A binder for this site on a flavodoxin family protein from the Terrabacteria group faces a mixed chemical surface. Aromatic and aliphatic side chains project from loops, with lysines and arginines close by, so groups that tend to avoid water lie beside charges that are costly to remove from it.

Target sequence: MKIGIIVYSHTGNTLSVAWKIEQAIRAAGHEVRTEKVEPVIDNPNSDTPAELKSSPDVDQYDAVVFASPVHAFSLSRIMKHYLLQLPDLTGKKVHCFVTQQLKKPWMGGNRAVRQISDICRKKGAQVISGGVVNWSGKNRESQIEDIVRRMSVF

Starting minibinder, 68 residues: DPPADFLHGNIRLEGVTEEDKGALLDIEADHRRAGGSEEDVEEMKRGVRKVAARQIRRARRRAARANQ

Predicted starting complex, target first:
């Protein structure tokens, strides 16, 4: 199986989790690549459209992991813009996760996961799972371990 | 005390859009609808203020680097 991990990461936290998932997918015997979504202007508080200088194509992948921080209380505008530009995702399996500074998933993380999932489902993807890492929470390490285990299986 | 413009659904982060503020109000309403306590909402607002302060500090550091 050919797998893409598509990550937007402002401070590196989201990317660090993506690398652990990449290692687990590779250890499971799959071909995997981590690709970055990169904005022209990396300002999470900007109200301008989120223009991209790197917008990875996913057509080559059988399955994708989409990963983003939560900005404010929602999916980052960068990842949202990227997902909305994607072509049809029919036949693709999707995991998604978000990282969040706030301590509980109901404080925006769950909302952001739903936003990724809804866009992907509207484009025809089979959304397998979603997850939240609360970076300042007590359960951060166990959340990461659970996400790595779940999102290395398709 | 948090800045007055951040209270009530008036929670404002420097650079936060009106859409982002609306998301906070939706999350508060959803949590209350699910049986969440007012104390949970106040804890979330405290956490939001911490995130806002961090974002302001990061923006100031970036501006300082750009001036070098």
């Amino acid at each position: 199986m050919k797998i893409g991990i598509i990550v937007y990461s402002h401070t590196g936290n989201t990317l660090s989790v993506a690398w652990k998932i990449e290692q687990a997918i590779r250890a499971a015997g799959h071909e995997v690549r981590t690709e970055k979504v990169e904005p022209v202007i990396d300002n999470p508080n900007s109200d301008t459209p989120a223009e991209l200088k790197s917008s990875p194509d996913v057509d080559q992948y059988d399955a994708v992991v989409f990963a983003s921080p939560v900005h404010a209380f929602s999916l980052s505008r960068i990842m949202k813009h990227y997902l909305l530009q994607l072509p049809d995702l029919t036949g693709k399996k999707v995991h998604c996760f978000v990282t969040q500074q706030l301590k509980k998933p109901w404080m925006g993380g769950n909302r952001a996961v739903r936003q990724i999932s809804d866009i992907c489902r509207k484009k025809g993807a089979q959304v397998i799972s979603g997850g939240v890492v609360n970076w300042s929470g007590k359960n951060r390490e166990s959340q990461i371990e659970d996400i790595v285990r779940r999102m290395s299986v398709f | 005390d948090p800045p007055a413009d951040f209270l009530h659904g008036n929670i404002r982060l420097e650079g936060v859009t009106e859409e982002d503020k609306g998301a906070l109000l939706d999350i508060e309403a959803d949590h209350r609808r699910a049986g969440g306590s007012e104390e949970d909402v106040e804890e979330m607002k405290r956490g939001v203020r911490k995130v806002a302060a961090r974002q302001i500090r990061r923006a100031r550091r970036r501006a300082a680097r750009a001036n070098q």

Nothing here is measured experimentally; structures and binding effects alike are computed predictions. Each variant is made from, and compared with, the best design so far, called the baseline. Substitutions always refer to the binder.

The first variant combines D20P in helix 2 with D40L in helix 3. The starting design has no reliably modelled position on the target, so the contacts of its residues are unknown. In this variant, the predicted association with the target is weaker than in the baseline. Its placement is also uncertain. Proline may disturb the helix, but its effect cannot be separated from that of the leucine.

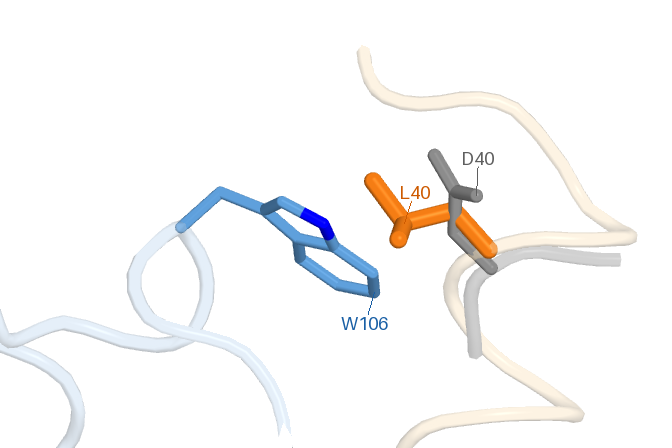
D40L is shown near target Trp106, with the old binder laid onto the new pose, the old side chain gray, the new one orange and the target blue. In every panel, a dashed line is a polar contact in that particular model; only those that persist from model to model count as bonds in the text.

M44I and R62K, both in helix 3, exchange a flexible hydrophobic side chain for a branched one and one positive group for another. With these substitutions, affinity for the target is expected to decrease. No dependable pose emerges to explain why such conservative exchanges are unfavorable.

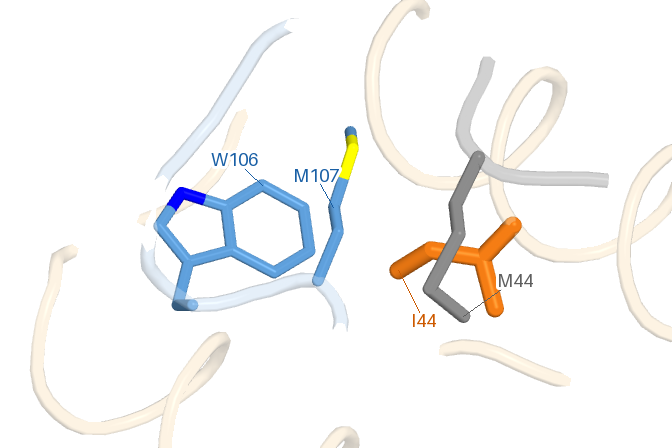
M44I is shown with target Trp106 and Met107.

E19Q and D30W remove negative charges from helix 2, introducing an amide and a large aromatic ring. The computed call on this pair is worse binding. The binder still cannot be placed, so the loss cannot be traced to any contact.

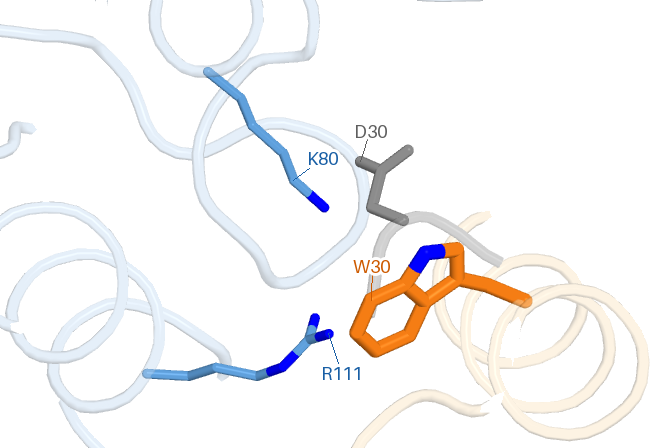
D30W is overlaid near target Lys80 and Arg111.

I27W in helix 2 and D40Y in helix 3 put aromatic rings in place of an aliphatic and an acidic side chain. Given these substitutions, predicted binding drops. Extra aromatic surface does not appear to be enough by itself, though the geometry is too uncertain to say more.

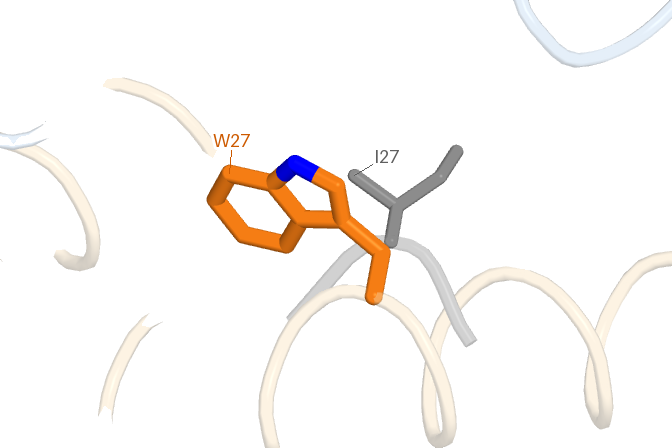
I27W is overlaid, with no target residue close enough to draw.

T17G removes a side chain from a binder loop, and Q55S shortens a polar one in helix 3. Were the binder to take on both, the expected result would be a loss of binding. Greater backbone flexibility is a possible cause, but there are no reliable contacts to judge by.

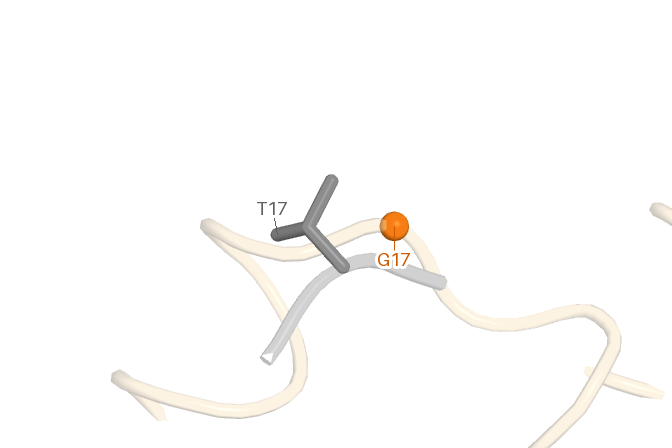
T17G is overlaid, with no target residue within drawing range.

M44W and V48M enlarge hydrophobic side chains about a turn apart on helix 3. The modelled outcome for engagement of the target is a loss. The pose remains unresolved and offers no explanation, and the starting design is still the baseline.

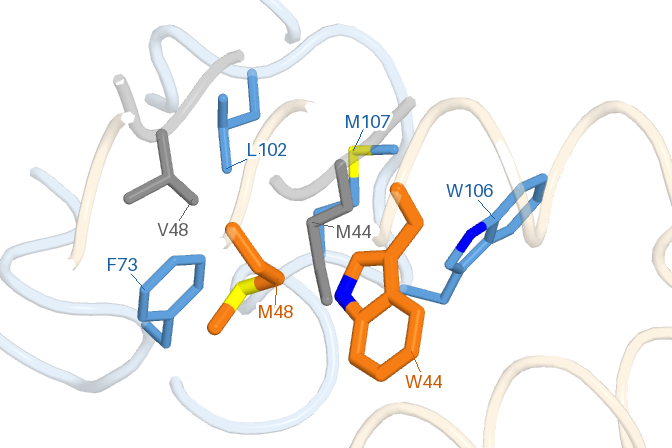
M44W and V48M are shown with target Phe73, Leu102, Trp106 and Met107.

G36P and G47A replace glycines in the loop before helix 3 and within that helix, neither with known contacts. In this variant, the interaction with the target is predicted to be stronger than in the baseline, and both substitutions are carried forward. The binder now adopts a well-defined pose, in which its Ala47 rests against target Phe73 and Leu102 while its Pro36 makes no consistent contact. Proline restricts a loop and alanine favors a helix, so either may help organize the binder, and the added methyl group may also fill space at the interface. Their contributions are not separated.

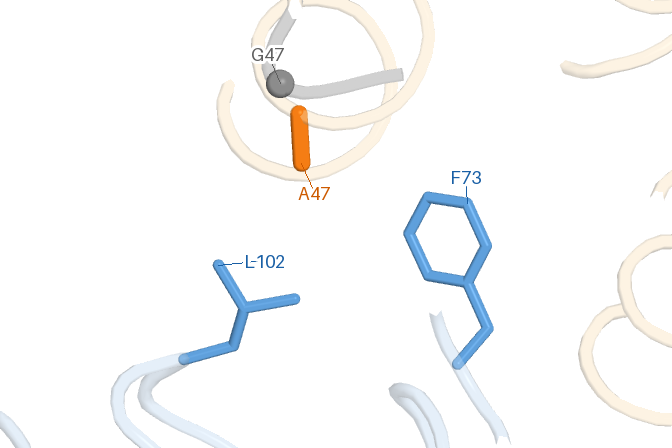
G47A is overlaid beside target Phe73 and Leu102.

D30L and V48A alter helices 2 and 3. Binder Asp30 lies against target Trp106 and forms a salt bridge with Arg114, while binder Val48 touches target Phe73. In the event of both substitutions, computed affinity decreases sharply. The variant has no trustworthy pose. Leucine cannot pair with arginine and alanine offers less surface to a ring, so either change could be responsible.

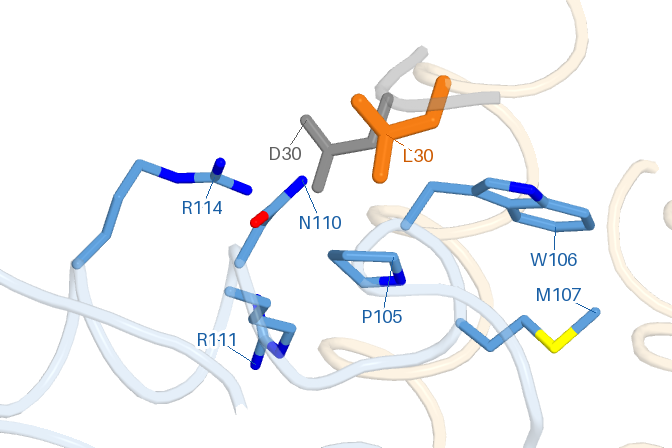
D30L is overlaid near target Trp106, Arg111 and Arg114.

D40V and R54H both fall in helix 3. Binder Asp40 contacts target Lys104 and Met107, pairing with the lysine's charge, and binder Arg54 hydrogen-bonds to target Asn45. The prediction for this pair is much worse binding. The binder can no longer be placed with confidence, perhaps because valine forfeits the salt bridge or histidine lacks arginine's reach.

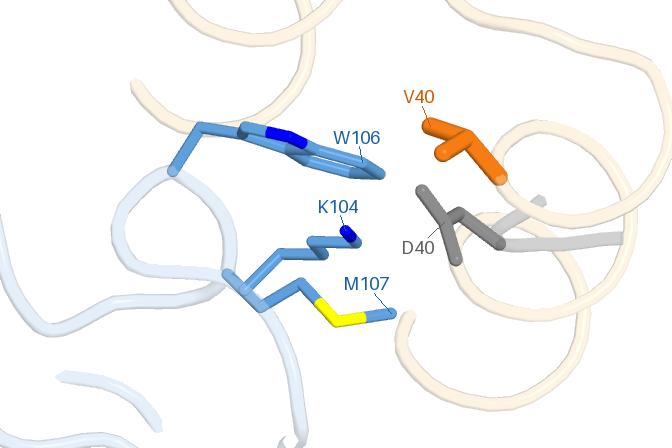
D40V is shown with target Lys104, Trp106 and Met107.

H31A shortens a helix 2 side chain that leans on target Trp106. Given H31A, predicted binding rises, and the variant becomes the baseline. Binder Ala31 still touches Trp106, although binder Glu43 loses its packing against target Leu102 and Met107 and its hydrogen bond to the Lys103 backbone. These contacts do not account for the gain. A small, helix-favoring residue may simply accommodate the tryptophan better than a bulkier, polar histidine.

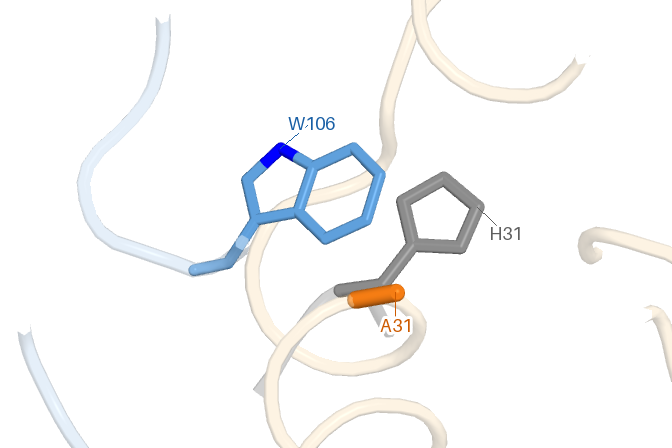
H31A is shown beside target Trp106.

P36L changes the binder's loop proline, which in the current baseline also meets target Trp106. Were the binder to adopt it, the predicted result would be a large loss of binding. The pose becomes uncertain. Since leucine is also hydrophobic, the value of proline probably lies in its compact ring or its restraint of the backbone.

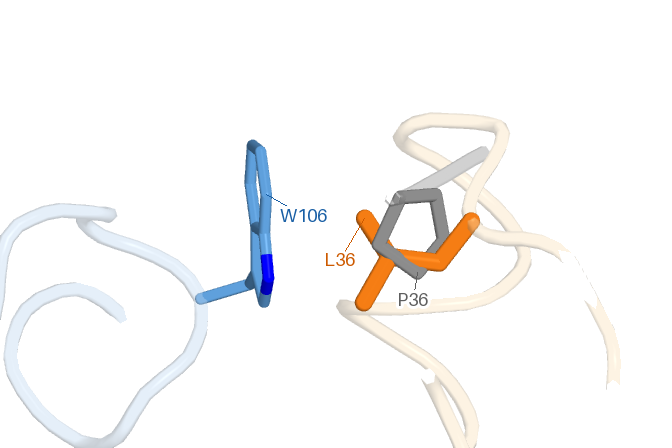
P36L is shown beside target Trp106.

D30Y replaces the binder aspartate that contacts target Trp106 and Arg114, and R54V replaces an arginine that now only grazes target Asn45. The computed outcome for engagement is essentially no change, and the baseline is kept. Binder Tyr30 lies against target Trp106, Asn110 and Arg111 and hydrogen-bonds to Arg114, while binder Val54 remains at the margin. Broader packing and a retained polar link may make up for the missing salt bridge.

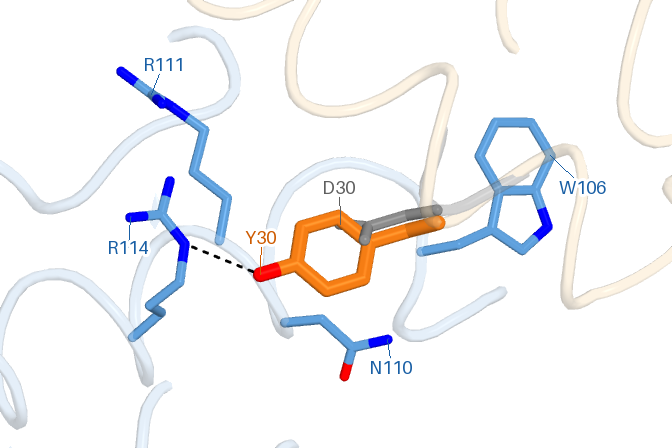
D30Y is shown with target Trp106, Asn110, Arg111 and Arg114.

D30P alone replaces the same aspartate, the partner of target Trp106 and Arg114. In the D30P variant, modelled binding is far weaker than in the baseline. No reliable pose remains. Proline has neither a charge for the arginine nor a backbone NH for the helix, so it probably both removes the salt bridge and distorts helix 2.

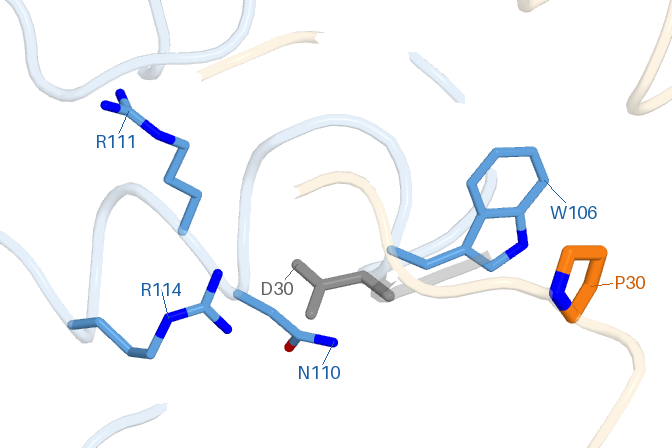
D30P is overlaid near target Trp106, Asn110, Arg111 and Arg114.

P3F in helix 1 and D20M in helix 2 place large hydrophobic side chains at positions without persistent target contacts. With this pair, affinity is predicted to increase greatly, and both substitutions enter the baseline. Binder Phe3 reaches target Trp106, and binder Met20 brushes target Phe73. Binder Glu19 gains packing and a hydrogen bond with target Ser74 and a salt bridge with Arg111, while binder Leu24 and Ile27 lose touch with target Phe73 and Gly108, respectively. The gain may reflect fuller burial of the tryptophan and a shift in the seating of helix 2, but neither substitution can be credited alone.

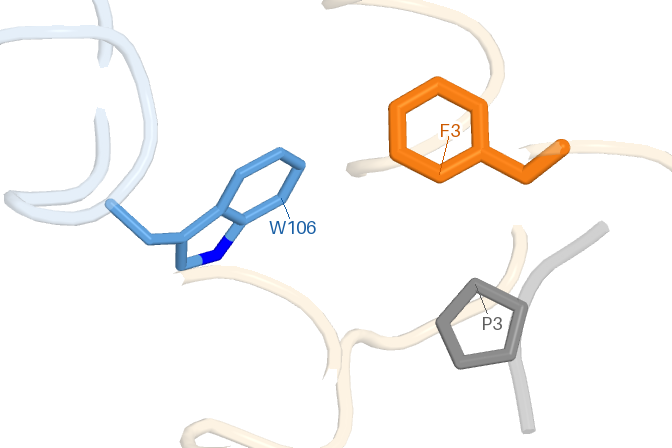
P3F is overlaid beside target Trp106.

A34L in helix 2 and V51I in helix 3 enlarge residues that touch target Trp106 and Phe73, respectively. Given these substitutions, predicted binding drops steeply. Both contacts persist, and binder Ile51 also reaches target Ala72. Binder Leu24, Asp40 and Glu43 gain contacts, but its Glu19 loses its hold on target Ser74 and its salt bridge with Lys80. The added bulk may displace the binder enough to trade valuable polar interactions for less useful ones.

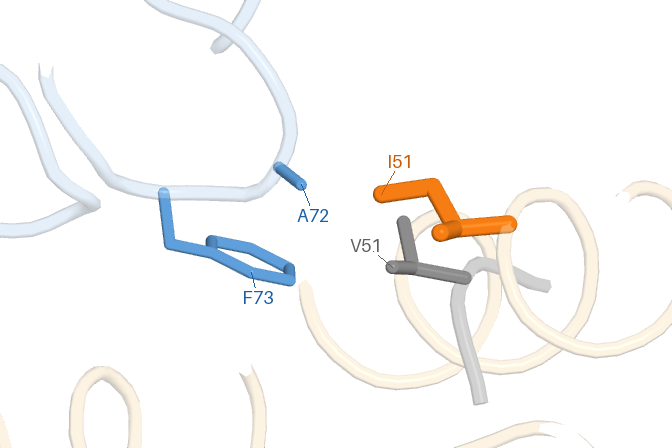
V51I is shown with target Ala72 and Phe73.

R58Q neutralizes a helix 3 residue that hydrogen-bonds to the backbone of target Asn45 and rests on target Asp47. Were the binder to take on R58Q, the expected result would be no appreciable change in binding, so the baseline stands. Binder Gln58 keeps the hydrogen bond without touching Asp47, which suggests that the arginine's charge and extra length add little here.

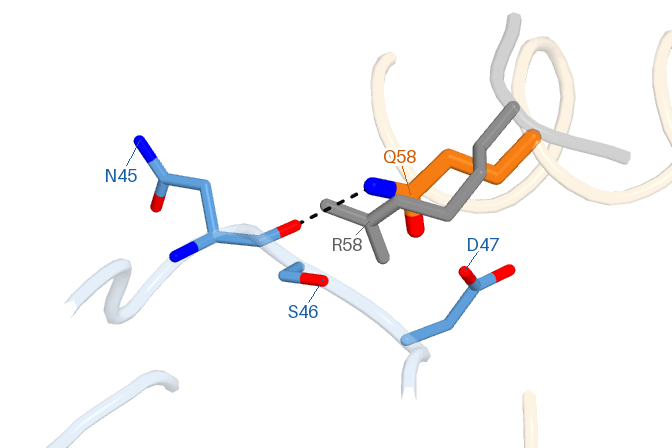
R58Q is shown with target Asn45, Ser46 and Asp47.

D30L and R33S change neighboring turns of helix 2. Binder Asp30 touches target Trp106 and pairs with Arg114, whereas binder Arg33 holds a like charge near that same arginine. The computed call is far worse binding. The pose is again undefined, and any relief of repulsion appears insufficient to offset the cost. Both variants containing D30L fare badly, which points to the missing polar partner for Arg114, although D30L is never tested alone.

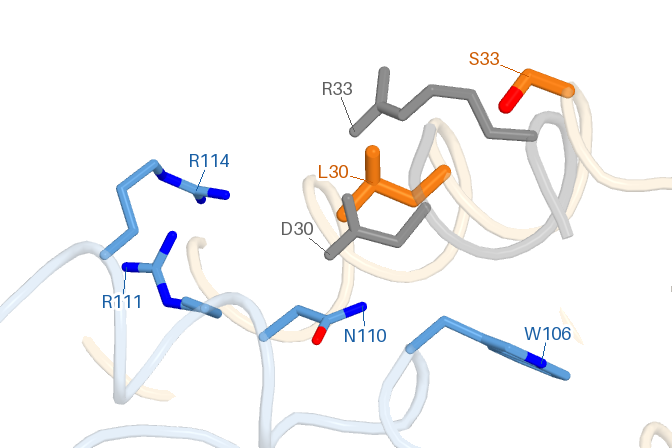
D30L and R33S are shown with target Trp106, Asn110, Arg111 and Arg114.

E19W and V51W introduce tryptophans into helices 2 and 3. Binder Glu19 hydrogen-bonds to target Ser74 and Gln115 and forms salt bridges with Lys80 and Arg111, while binder Val51 sits against target Phe73. The predicted outcome for engagement is a large loss. Binder Trp19 touches only target Ala72, and binder Trp51 meets Ala72 and Phe73. Binder Ile27 regains target Gly108, but binder Phe3, Gly22 and Ala23 lose their respective contacts with target Trp106, Arg111 and Phe73. Removal of the polar network and crowding near Phe73 are both plausible causes.

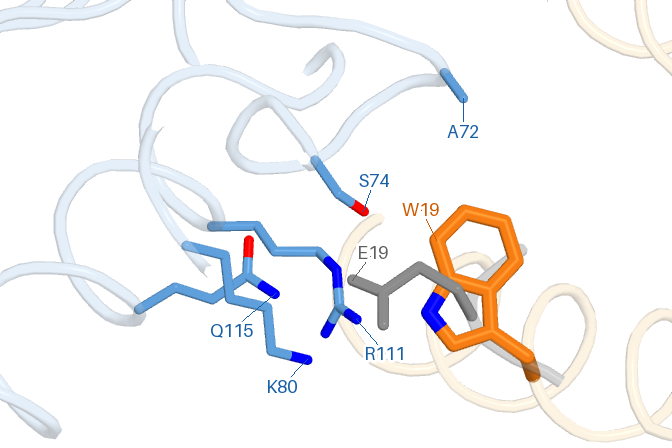
E19W is shown with target Ala72, Ser74, Lys80, Arg111 and Gln115.

The best design overall carries P3F, D20M, H31A, G36P and G47A. Its interface is modelled with confidence, and it is predicted to bind far better than the starting design.

Final sequence: DPFADFLHGNIRLEGVTEEMKGALLDIEADARRAGPSEEDVEEMKRAVRKVAARQIRRARRRAARANQ

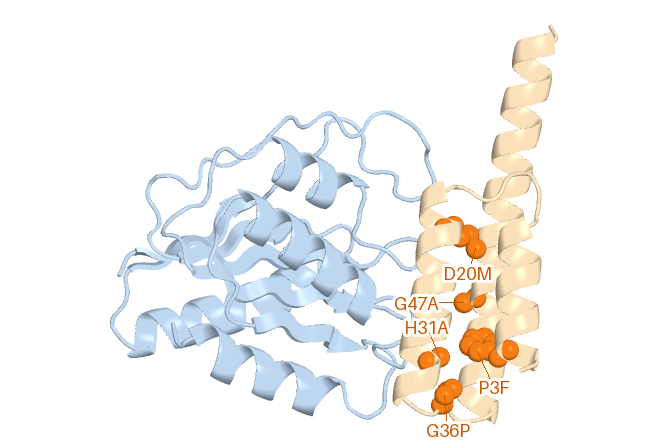
The whole final complex is shown with the target in pale blue, the binder in pale orange and the side chains that differ from the start as orange spheres.

The predictions favor a binder that covers the target's hydrophobic loop residues with closely fitted side chains. Target Trp106 is surrounded by an aromatic ring at binder position 3, small alanines at 31 and 34, and a loop proline at 36, with single substitutions supporting Ala31 over histidine and Pro36 over leucine. Target Phe73 is met by the compact binder residues Ala23, Ala47, Val48 and Val51, while binder Ile27 and Met44 span both rings.

Around this core, the models favor acidic partners for the target's positive charges: binder Glu19 for Lys80 and Arg111, Asp26 for Arg111 and Arg114, Asp30 for Arg114, Asp40 for Lys104 and Glu43 for Lys103. The roles of Asp26 and Glu43 rest on modelled contacts alone. Binder position 30 also appears to accept a hydrogen-bonding tyrosine, and the arginines at 54 and 58 seem replaceable in some settings. The predictions argue against proline within helix 2, nonpolar replacements for the acids at 19, 30 and 40, and extra bulk at positions such as 34 and 51, though most of this evidence comes from paired substitutions.